Engineer: The target is a YchJ family protein from Actinomycetes, possibly just one domain of it: SPTTKALYRERISAFVVGDAGYLLRTWHPATRPARLDVEGTADGPRWTGLEILTTTGGSAFHAEGTVAFRAHYTTADGPGVQEEHSRFLRHEGLWVYHSAL

The starting antibody Fv is: VH: QVQLVQSGAEVKKPGASVKLSCKASGFISRYGITSWVRQAPGQGLEWMGEIDLRDGETNYAQKFQGRVTITADTSTSTAYMELSSLRSEDTAVYYCARGTPVPNPFTGSTVYNPFASWGQGTLVTVSS VL: DIQMTQSPSSLSASVGDKVTITCHASQGISILLAWYQQKPGKAPKPLIYAADELLSGVPSRFSGGGSGADYTLTISSLQPEDFATYYCQQHRRPPWTFGQGTKVEIK

The predicted pose of the binder on its target:
Amino acid sequence: SPTTKALYRERISAFVVGDAGYLLRTWHPATRPARLDVEGTADGPRWTGLEILTTTGGSAFHAEGTVAFRAHYTTADGPGVQEEHSRFLRHEGLWVYHSAL
Amino acid sequence: QVQLVQSGAEVKKPGASVKLSCKASGFISRYGITSWVRQAPGQGLEWMGEIDLRDGETNYAQKFQGRVTITADTSTSTAYMELSSLRSEDTAVYYCARGTPVPNPFTGSTVYNPFASWGQGTLVTVSS
Amino acid sequence: DIQMTQSPSSLSASVGDKVTITCHASQGISILLAWYQQKPGKAPKPLIYAADELLSGVPSRFSGGGSGADYTLTISSLQPEDFATYYCQQHRRPPWTFGQGTKVEIK
Repeated sequence: SPTTKALYRERISAFVVGDAGYLLRTWHPATRPARLDVEGTADGPRWTGLEILTTTGGSAFHAEGTVAFRAHYTTADGPGVQEEHSRFLRHEGLWVYHSAL
Repeated sequence: QVQLVQSGAEVKKPGASVKLSCKASGFISRYGITSWVRQAPGQGLEWMGEIDLRDGETNYAQKFQGRVTITADTSTSTAYMELSSLRSEDTAVYYCARGTPVPNPFTGSTVYNPFASWGQGTLVTVSS
Repeated sequence: DIQMTQSPSSLSASVGDKVTITCHASQGISILLAWYQQKPGKAPKPLIYAADELLSGVPSRFSGGGSGADYTLTISSLQPEDFATYYCQQHRRPPWTFGQGTKVEIK
């Protein structure tokens, strides 16, 4: 993807359809988990939405980018939301997700 | 919503220990965390520690490290908190409360829901 | 540890008044701020999570806001049942910490 915003939207789509392989392939090797379970259990959280709040950097001319977003979910105890600030870097010329800030 | 029912009031002398229970009624998800929060008379709320019901892992506030032990019996849906070496300043209402850890597979981060369910509270009085 | 400071410690108000309570965190908490209502002899009752999300059954006169380190709880028109003590709590990361509370009393 040419920008972190574009990569972020592709990763949202992969998350929605449960494509763990794409999420792992677009994850920086230094921070990548060995496995990723994108399907919830009957008792665990179910992710219902992701929204972008702000972005910095991440254009074709940047070496780093950030995305702030809200992730919405439901649990057996009720709905919830988390807000995250994600760092993106180039790895071997491609944008990848690096870590939460 | 899950109902949390706590054991009855306790009167203790300084130096003793107390063990309180917190039983969840009805069906509950084992995907959750039981915390203990206390409130001294006329004072605010103070988190003491928690147990993750999935794996039994505990996390204690530094102030109580070494004096508090939190356990759970998942077969009876009951969590326990034991506080040792009691002092008069440990006089308080002790609440259990249920929260939810939410791992985010998209970012690798874990975020915690606030306490959705609270027990009725247990008064512990420590007097000489 | 993330320290939470609530203001004011207490206030007196009349039915119908607008009430605003503030909560300051010692570092940013990324909107992960909850509000609780507590009446004497009762456990705290959750009202708001994630700074501005009302729980089911909470009257619309309650609202929350804020970001970063600074948050507010607003009651737009105080009702008799709203006289209680209110606590904020960060749910960003352990140890879970609460503000010292704001007692809302009848004038």

Analyst: Every structure and binding effect here is a computational prediction, at best a reasonable guess, and none is a measurement.

Engineer: Can you tell me whether H:D55N/H:F106I weakens or strengthens the binder's grip?

Analyst: Neither, the predicted grip is essentially unchanged. H: and L: mark the heavy and light chains, each numbered sequentially, and unprefixed residues are the target's. H:55 in CDR-H2 makes no steady contact either way. H:F106 in CDR-H3 sits among Y8, I12, F15, L23 and F69. Isoleucine gives up F15 and L23 but reaches Y97, perhaps an even hydrophobic trade. The starting design remains the parent sequence.

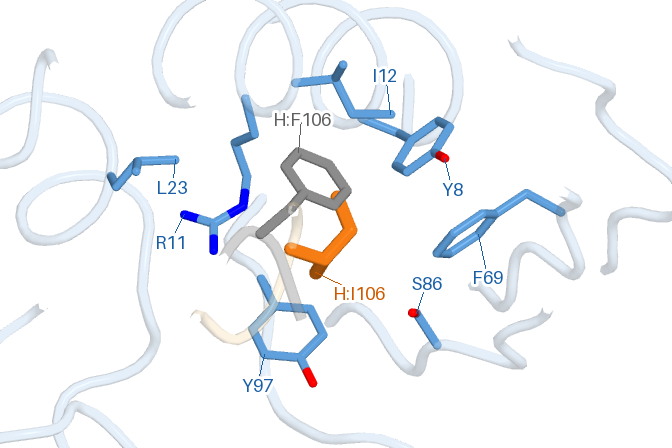
H:F106I near Y8, I12, F69 and Y97, with the old side chain gray, the new one orange and target residues blue. Each close-up shows one of several predicted models, with close polar atoms joined by dashes; only those that persist from model to model count as bonds in the text.

Engineer: Would the H:P103R/H:N104L variant bind more weakly than the parent sequence, or more strongly?

Analyst: More weakly, the prediction says. In CDR-H3, H:P103 only grazes W47, while H:N104 rests against W47 and hydrogen-bonds to Q82. The variant cannot be placed reliably on the target, so its contacts are unknown. Losing proline's rigidity or asparagine's polar amide could be responsible. Neither substitution is kept.

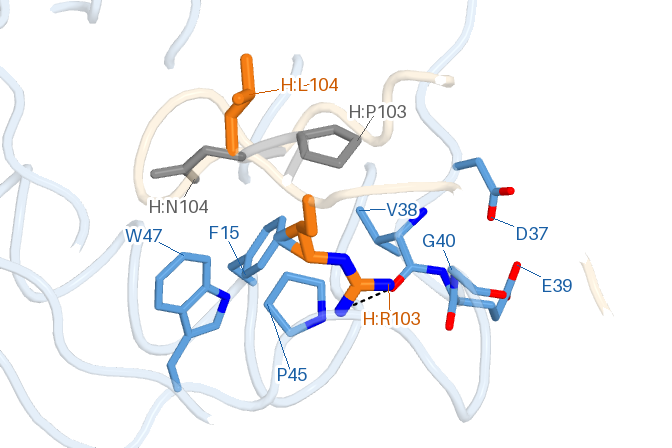
H:P103R/H:N104L near F15, P45 and W47.

Engineer: Quick question: does H:P105I/H:T107N improve binding?

Analyst: Yes, predicted binding goes up. At H:105, isoleucine keeps proline's contacts with F15 and W47, swaps L36 for I12 and adds a backbone hydrogen bond to Q82. At H:107, asparagine lies against W27, leaving threonine's contacts with F69, E84 and Y97. H:P103 also gains a backbone bond to Q82, while H:N104 loses its bond there. The loop seems to reseat itself, so neither substitution gets sole credit. This becomes the parent sequence.

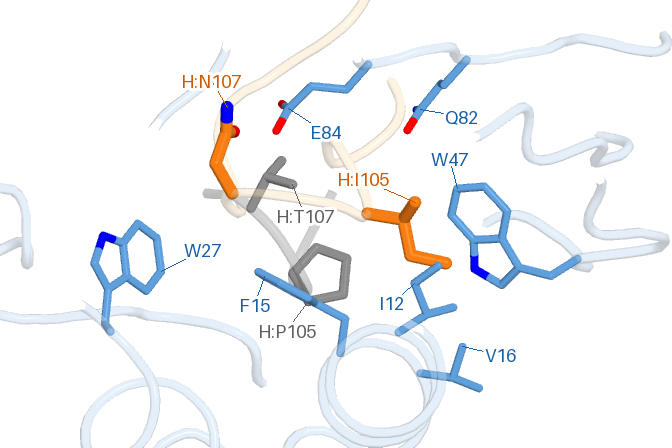
H:P105I/H:T107N near I12, F15, W27, W47 and Q82, with the old binder laid onto the new pose.

Engineer: Does H:F106M do anything to binding?

Analyst: Yes, it greatly strengthens predicted binding. Phenylalanine in this parent touches Y8, I12, F69 and E84. Methionine lets go of Y8, keeps the rest, and adds F88, Y97 and a backbone hydrogen bond to R11. Its flexible, unbranched chain probably follows this largely aromatic pocket better than a rigid ring can. H:M106 joins the parent sequence.

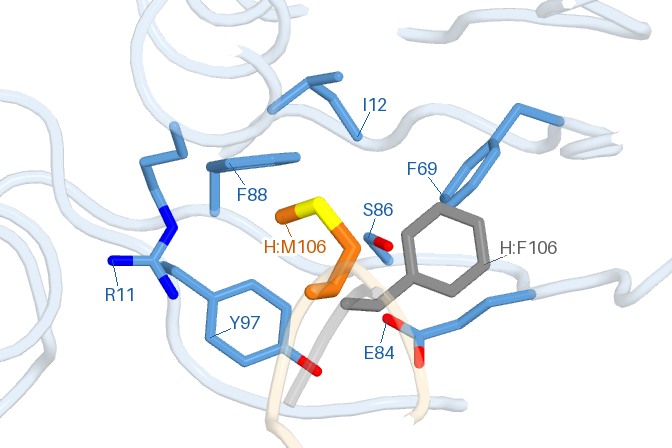
H:F106M among R11, I12, F69, E84, F88 and Y97.

Engineer: Does H:G32A/L:R93S loosen or tighten the grip?

Analyst: It loosens the modelled grip. Neither position, in CDR-H1 and CDR-L3 respectively, touches the target steadily before or after. Elsewhere, H:R30 loses its backbone bond to D43, L:Y49 leaves V81, and L:I31 shifts from E83 to R70. The effect may be indirect, but the contacts do not reveal its cause. The parent sequence stays.

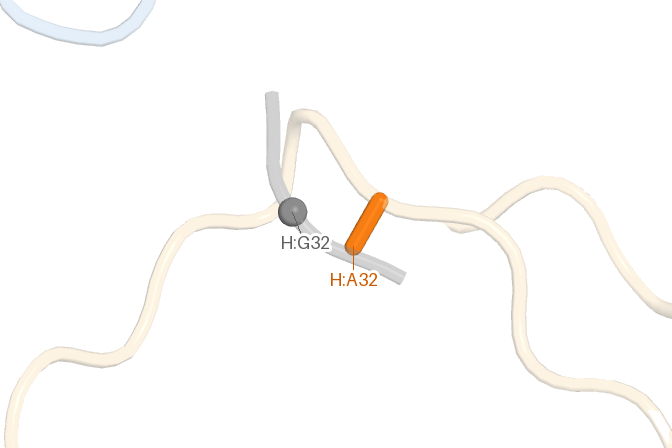
H:G32A, with no target residue close enough to be drawn.

Engineer: Would H:V102A/H:N104Y bind more weakly or more strongly?

Analyst: Much more weakly, by prediction. In the parent, H:V102 nestles against P45 and Y73, and H:N104 now hydrogen-bonds to E84. No dependable binding pose emerges for the variant. Alanine offers less hydrophobic surface, and tyrosine may be too bulky for asparagine's place. Both pairs that replace H:N104 fare poorly, though neither isolates it. This pair is dropped.

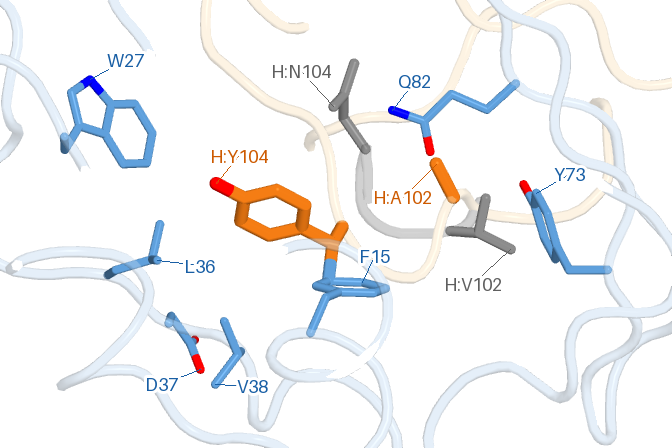
H:V102A/H:N104Y near F15, L36, Y73 and Q82.

Engineer: Does H:R98Q/H:I105L make it bind better?

Analyst: No, it is predicted to bind far worse. H:R98, at the base of CDR-H3, forms a salt bridge with D77, whereas neutral glutamine makes no steady contact. Leucine at H:105 retains I12, F15 and W47 but misses F69. The salt bridges from L:D52 and L:E53 to R70 also disappear. Lost charge pairing and altered packing could both contribute, and the parent sequence stands.

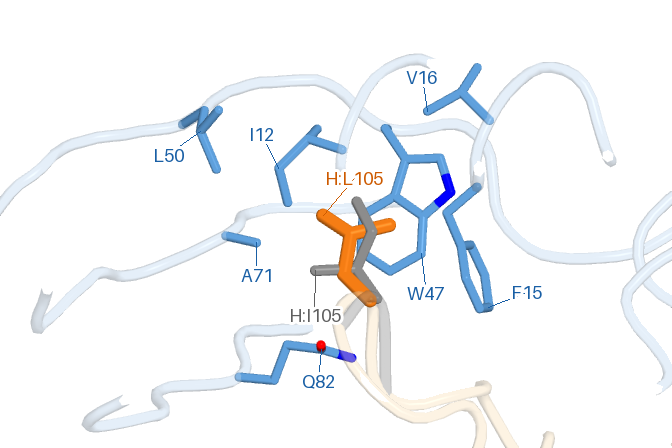
H:I105L near I12, F15, W47 and Q82.

Engineer: Does H:T100D affect binding at all?

Analyst: Yes, it weakens it in the prediction. H:T100 in CDR-H3 lies against T75 and D77 and hydrogen-bonds to the latter. Aspartate has a backbone bond to D77 but loses the packing and brings a negative charge close to that carboxylate. Repulsion is the likely cost, so threonine stays in the parent.

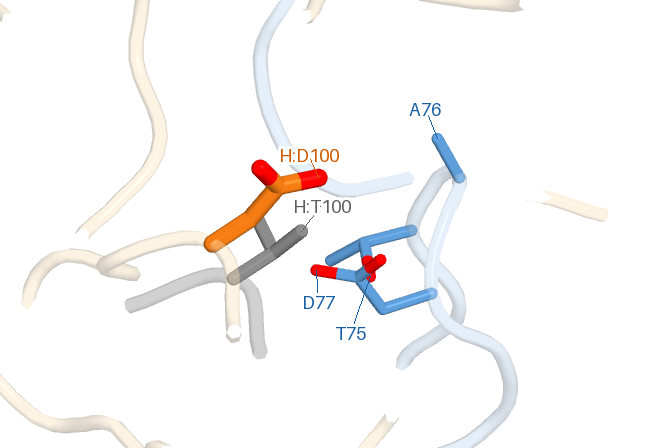
H:T100D beside T75, A76 and D77.

Engineer: Can you say whether H:R98K/H:T100S strengthens or weakens the grip?

Analyst: It weakens the computed grip. Lysine preserves the salt bridge to D77, and serine still touches T75 and hydrogen-bonds to D77, so the contacts do not explain the decline. Arginine's broad guanidinium group may suit the carboxylate better, but the pair does not separate that from serine's effect. Neither carries forward.

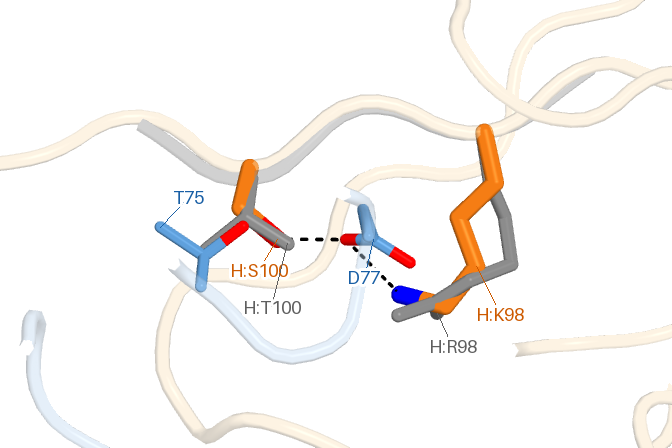
H:R98K/H:T100S beside T75 and D77.

Engineer: Would H:T100Q/H:M106W be a stronger or a weaker binder than the parent?

Analyst: Far weaker, the prediction indicates. Glutamine trades threonine's hydrogen bond to D77 for bonds to the backbone of D43 and A76. Tryptophan reaches Y8 and L50 but abandons methionine's contacts with F88 and Y97. Its large, rigid rings may fit the pocket poorly, although glutamine could share the blame. The parent sequence is retained.

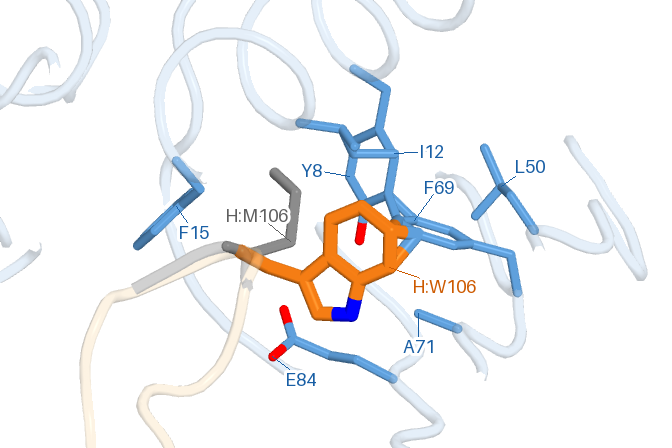
H:M106W among Y8, I12, L50, F69 and E84.

Engineer: Quick question: does H:N107K help binding?

Analyst: No, predicted binding falls sharply. In the current parent, H:N107 touches W27 and Y97 and hydrogen-bonds to E84 and Y97. Lysine keeps only W27 and forms no salt bridge with E84. The bond from H:N104 to E84 goes too, as does the contact of H:M106 with F88. A short amide apparently supports a network that a long charged chain cannot, and asparagine stays.

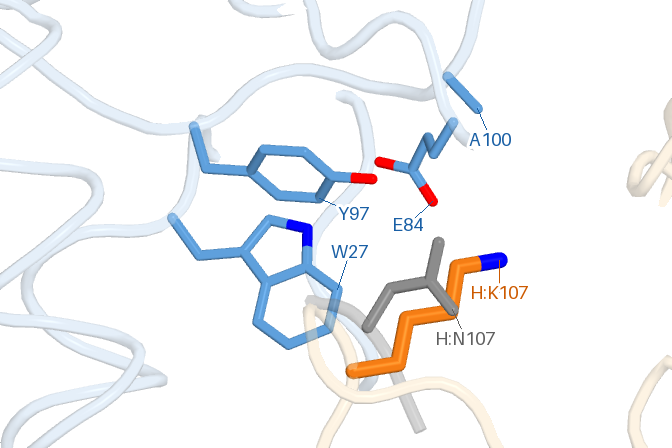
H:N107K near W27, E84 and Y97.

Engineer: Does H:T100H/H:I105F change binding?

Analyst: Yes, it is expected to weaken it greatly. Histidine retains threonine's contacts with T75 and D77. Phenylalanine keeps isoleucine's partners and extends its packing to A71 and Q82, while H:A116 loses touch with D77. Crowding by either ring is possible, but the contacts alone give no clear reason. The parent sequence is unchanged.

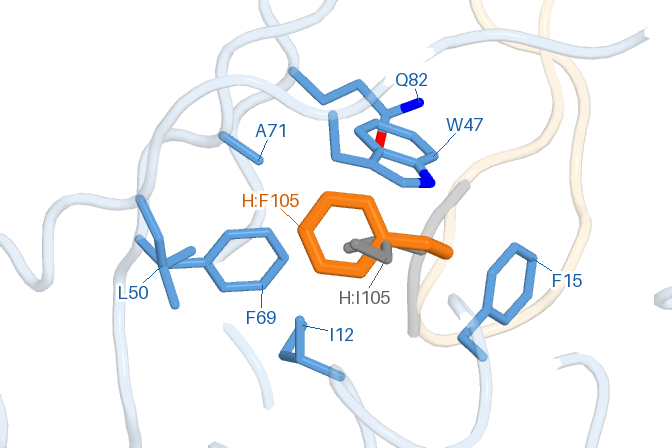
H:I105F among I12, F15, W47, F69, A71 and Q82.

Engineer: Does H:T100A/H:A116L tighten or loosen the grip?

Analyst: It tightens the predicted grip. Alanine at H:100 keeps T75 but gives up the hydrogen bond to D77, so that bond appears dispensable here. At H:116, late in CDR-H3, alanine touches only D77, whereas leucine covers D77, G78 and P79. H:V2 also meets A76, and H:N113 bonds to the backbone of P79. Broader packing over this target loop plausibly helps, though neither substitution is tested alone. Both enter the parent sequence.

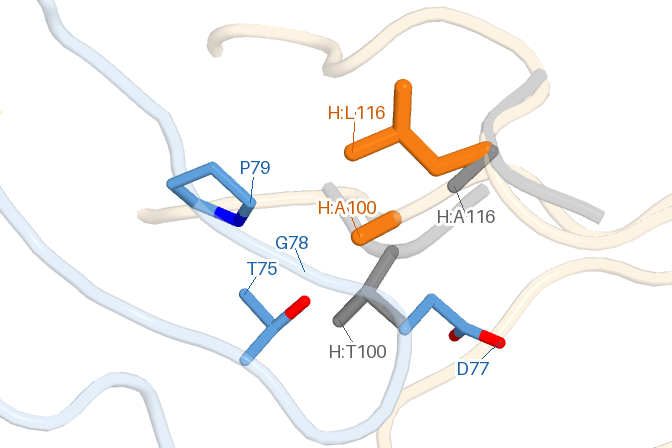
H:T100A/H:A116L along T75, D77, G78 and P79.

Engineer: Would H:V111Q/L:E53S bind more weakly or more strongly?

Analyst: Probably neither, as the two designs are predicted to be roughly equal. H:V111 in CDR-H3 leans on Q82, and glutamine adds a hydrogen bond to that contact. In CDR-L2, serine forfeits the salt bridge from L:E53 to R70 and merely brushes V81. The changes may cancel, or both may matter little. The step is not adopted.

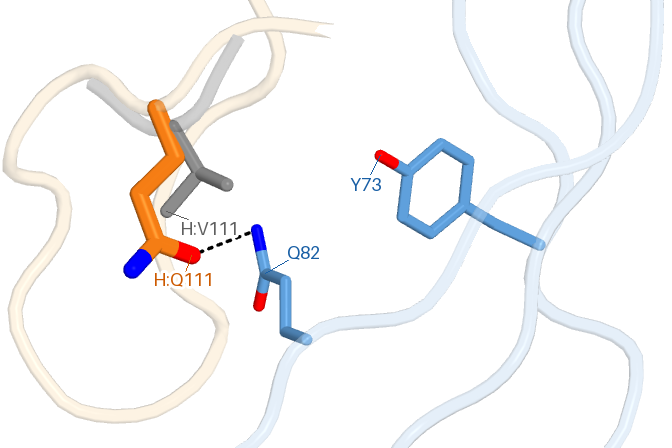
H:V111Q beside Y73 and Q82.

Engineer: Does H:I105F on its own improve binding?

Analyst: No, it is predicted to bind much worse. The ring retains I12, F15, W47 and F69 and adds A71, but the backbone hydrogen bond to Q82 is lost, and H:P103 leaves P45. That bond survives in the earlier phenylalanine variant, which also fares badly, so poor accommodation of the ring is the more consistent inference. Isoleucine stays.

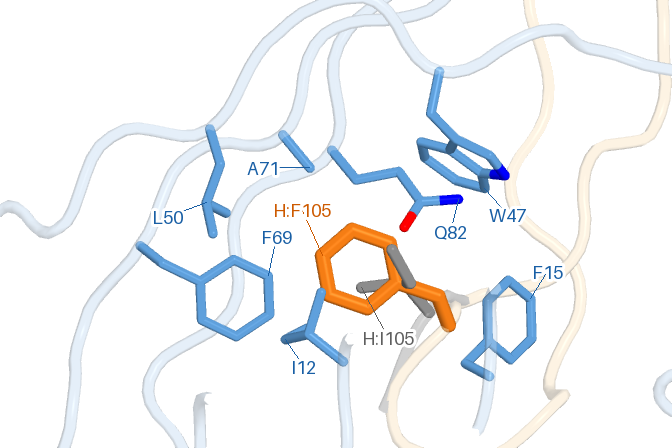
H:I105F among I12, F15, W47, F69 and A71.

Engineer: Does H:S29D/H:Y31D do anything to binding?

Analyst: Not really, it is neutral in the prediction. In CDR-H1, H:S29 hydrogen-bonds to the backbone of D43, and H:Y31 lies along D43, G44 and P45. H:D29 has no steady contact, and H:D31 only skims D43. Shedding these interactions at no evident cost suggests that this patch contributes little. The parent sequence stays.

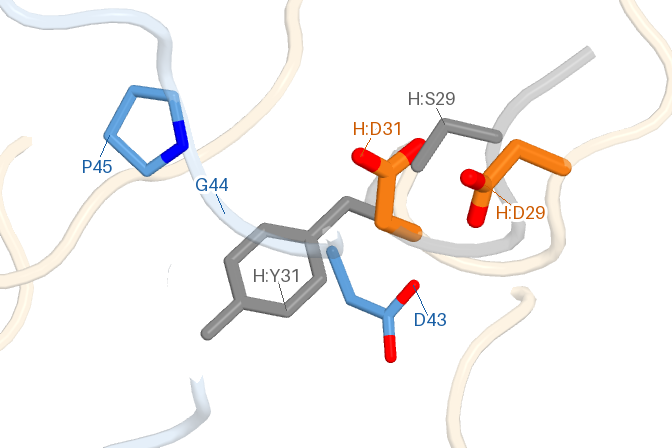
H:S29D/H:Y31D near D43, G44 and P45.

Engineer: Which design comes out best overall?

Analyst: The one carrying H:T100A/H:P105I/H:F106M/H:T107N/H:A116L. It is predicted to bind far better than the start, and its modelled interface is confident. Its sequence is: VH: QVQLVQSGAEVKKPGASVKLSCKASGFISRYGITSWVRQAPGQGLEWMGEIDLRDGETNYAQKFQGRVTITADTSTSTAYMELSSLRSEDTAVYYCARGAPVPNIMNGSTVYNPFLSWGQGTLVTVSS VL: DIQMTQSPSSLSASVGDKVTITCHASQGISILLAWYQQKPGKAPKPLIYAADELLSGVPSRFSGGGSGADYTLTISSLQPEDFATYYCQQHRRPPWTFGQGTKVEIK

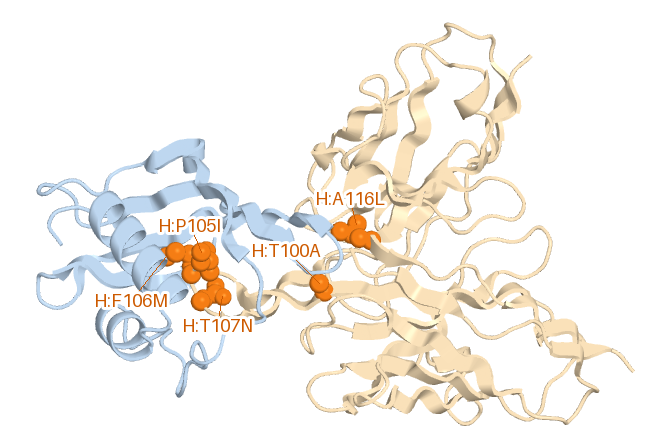
The final complex, with the target pale blue, the binder pale orange and side chains that differ from the start as orange spheres.

Engineer: What does this target want from a binder?

Analyst: The predictions favor an interface carried by CDR-H3. At its center are isoleucine at H:105, against I12, F15, W47 and F69, and flexible methionine at H:106, reaching F88 and Y97. Beside them, a short amide at H:107 bonds to E84 and Y97. On less direct evidence, H:V102, H:P103 and H:N104 are worth preserving.

Around the target loop at D77, the favored combination is arginine at H:98 for the salt bridge, small uncharged alanine at H:100 and leucine at H:116 for packing. The light chain adds acidic partners for R70, although L:E53 appears replaceable in the pair tried, as do H:S29 and H:Y31.

The clearest things to avoid, by these predictions, are phenylalanine at H:105, lysine at H:107 and a negative charge at H:100. Tryptophan at H:106 and replacements of H:R98 or H:N104 are also suspect, though seen only in pairs. Throughout, a side chain's fit seems to matter more than how many neighbors it touches.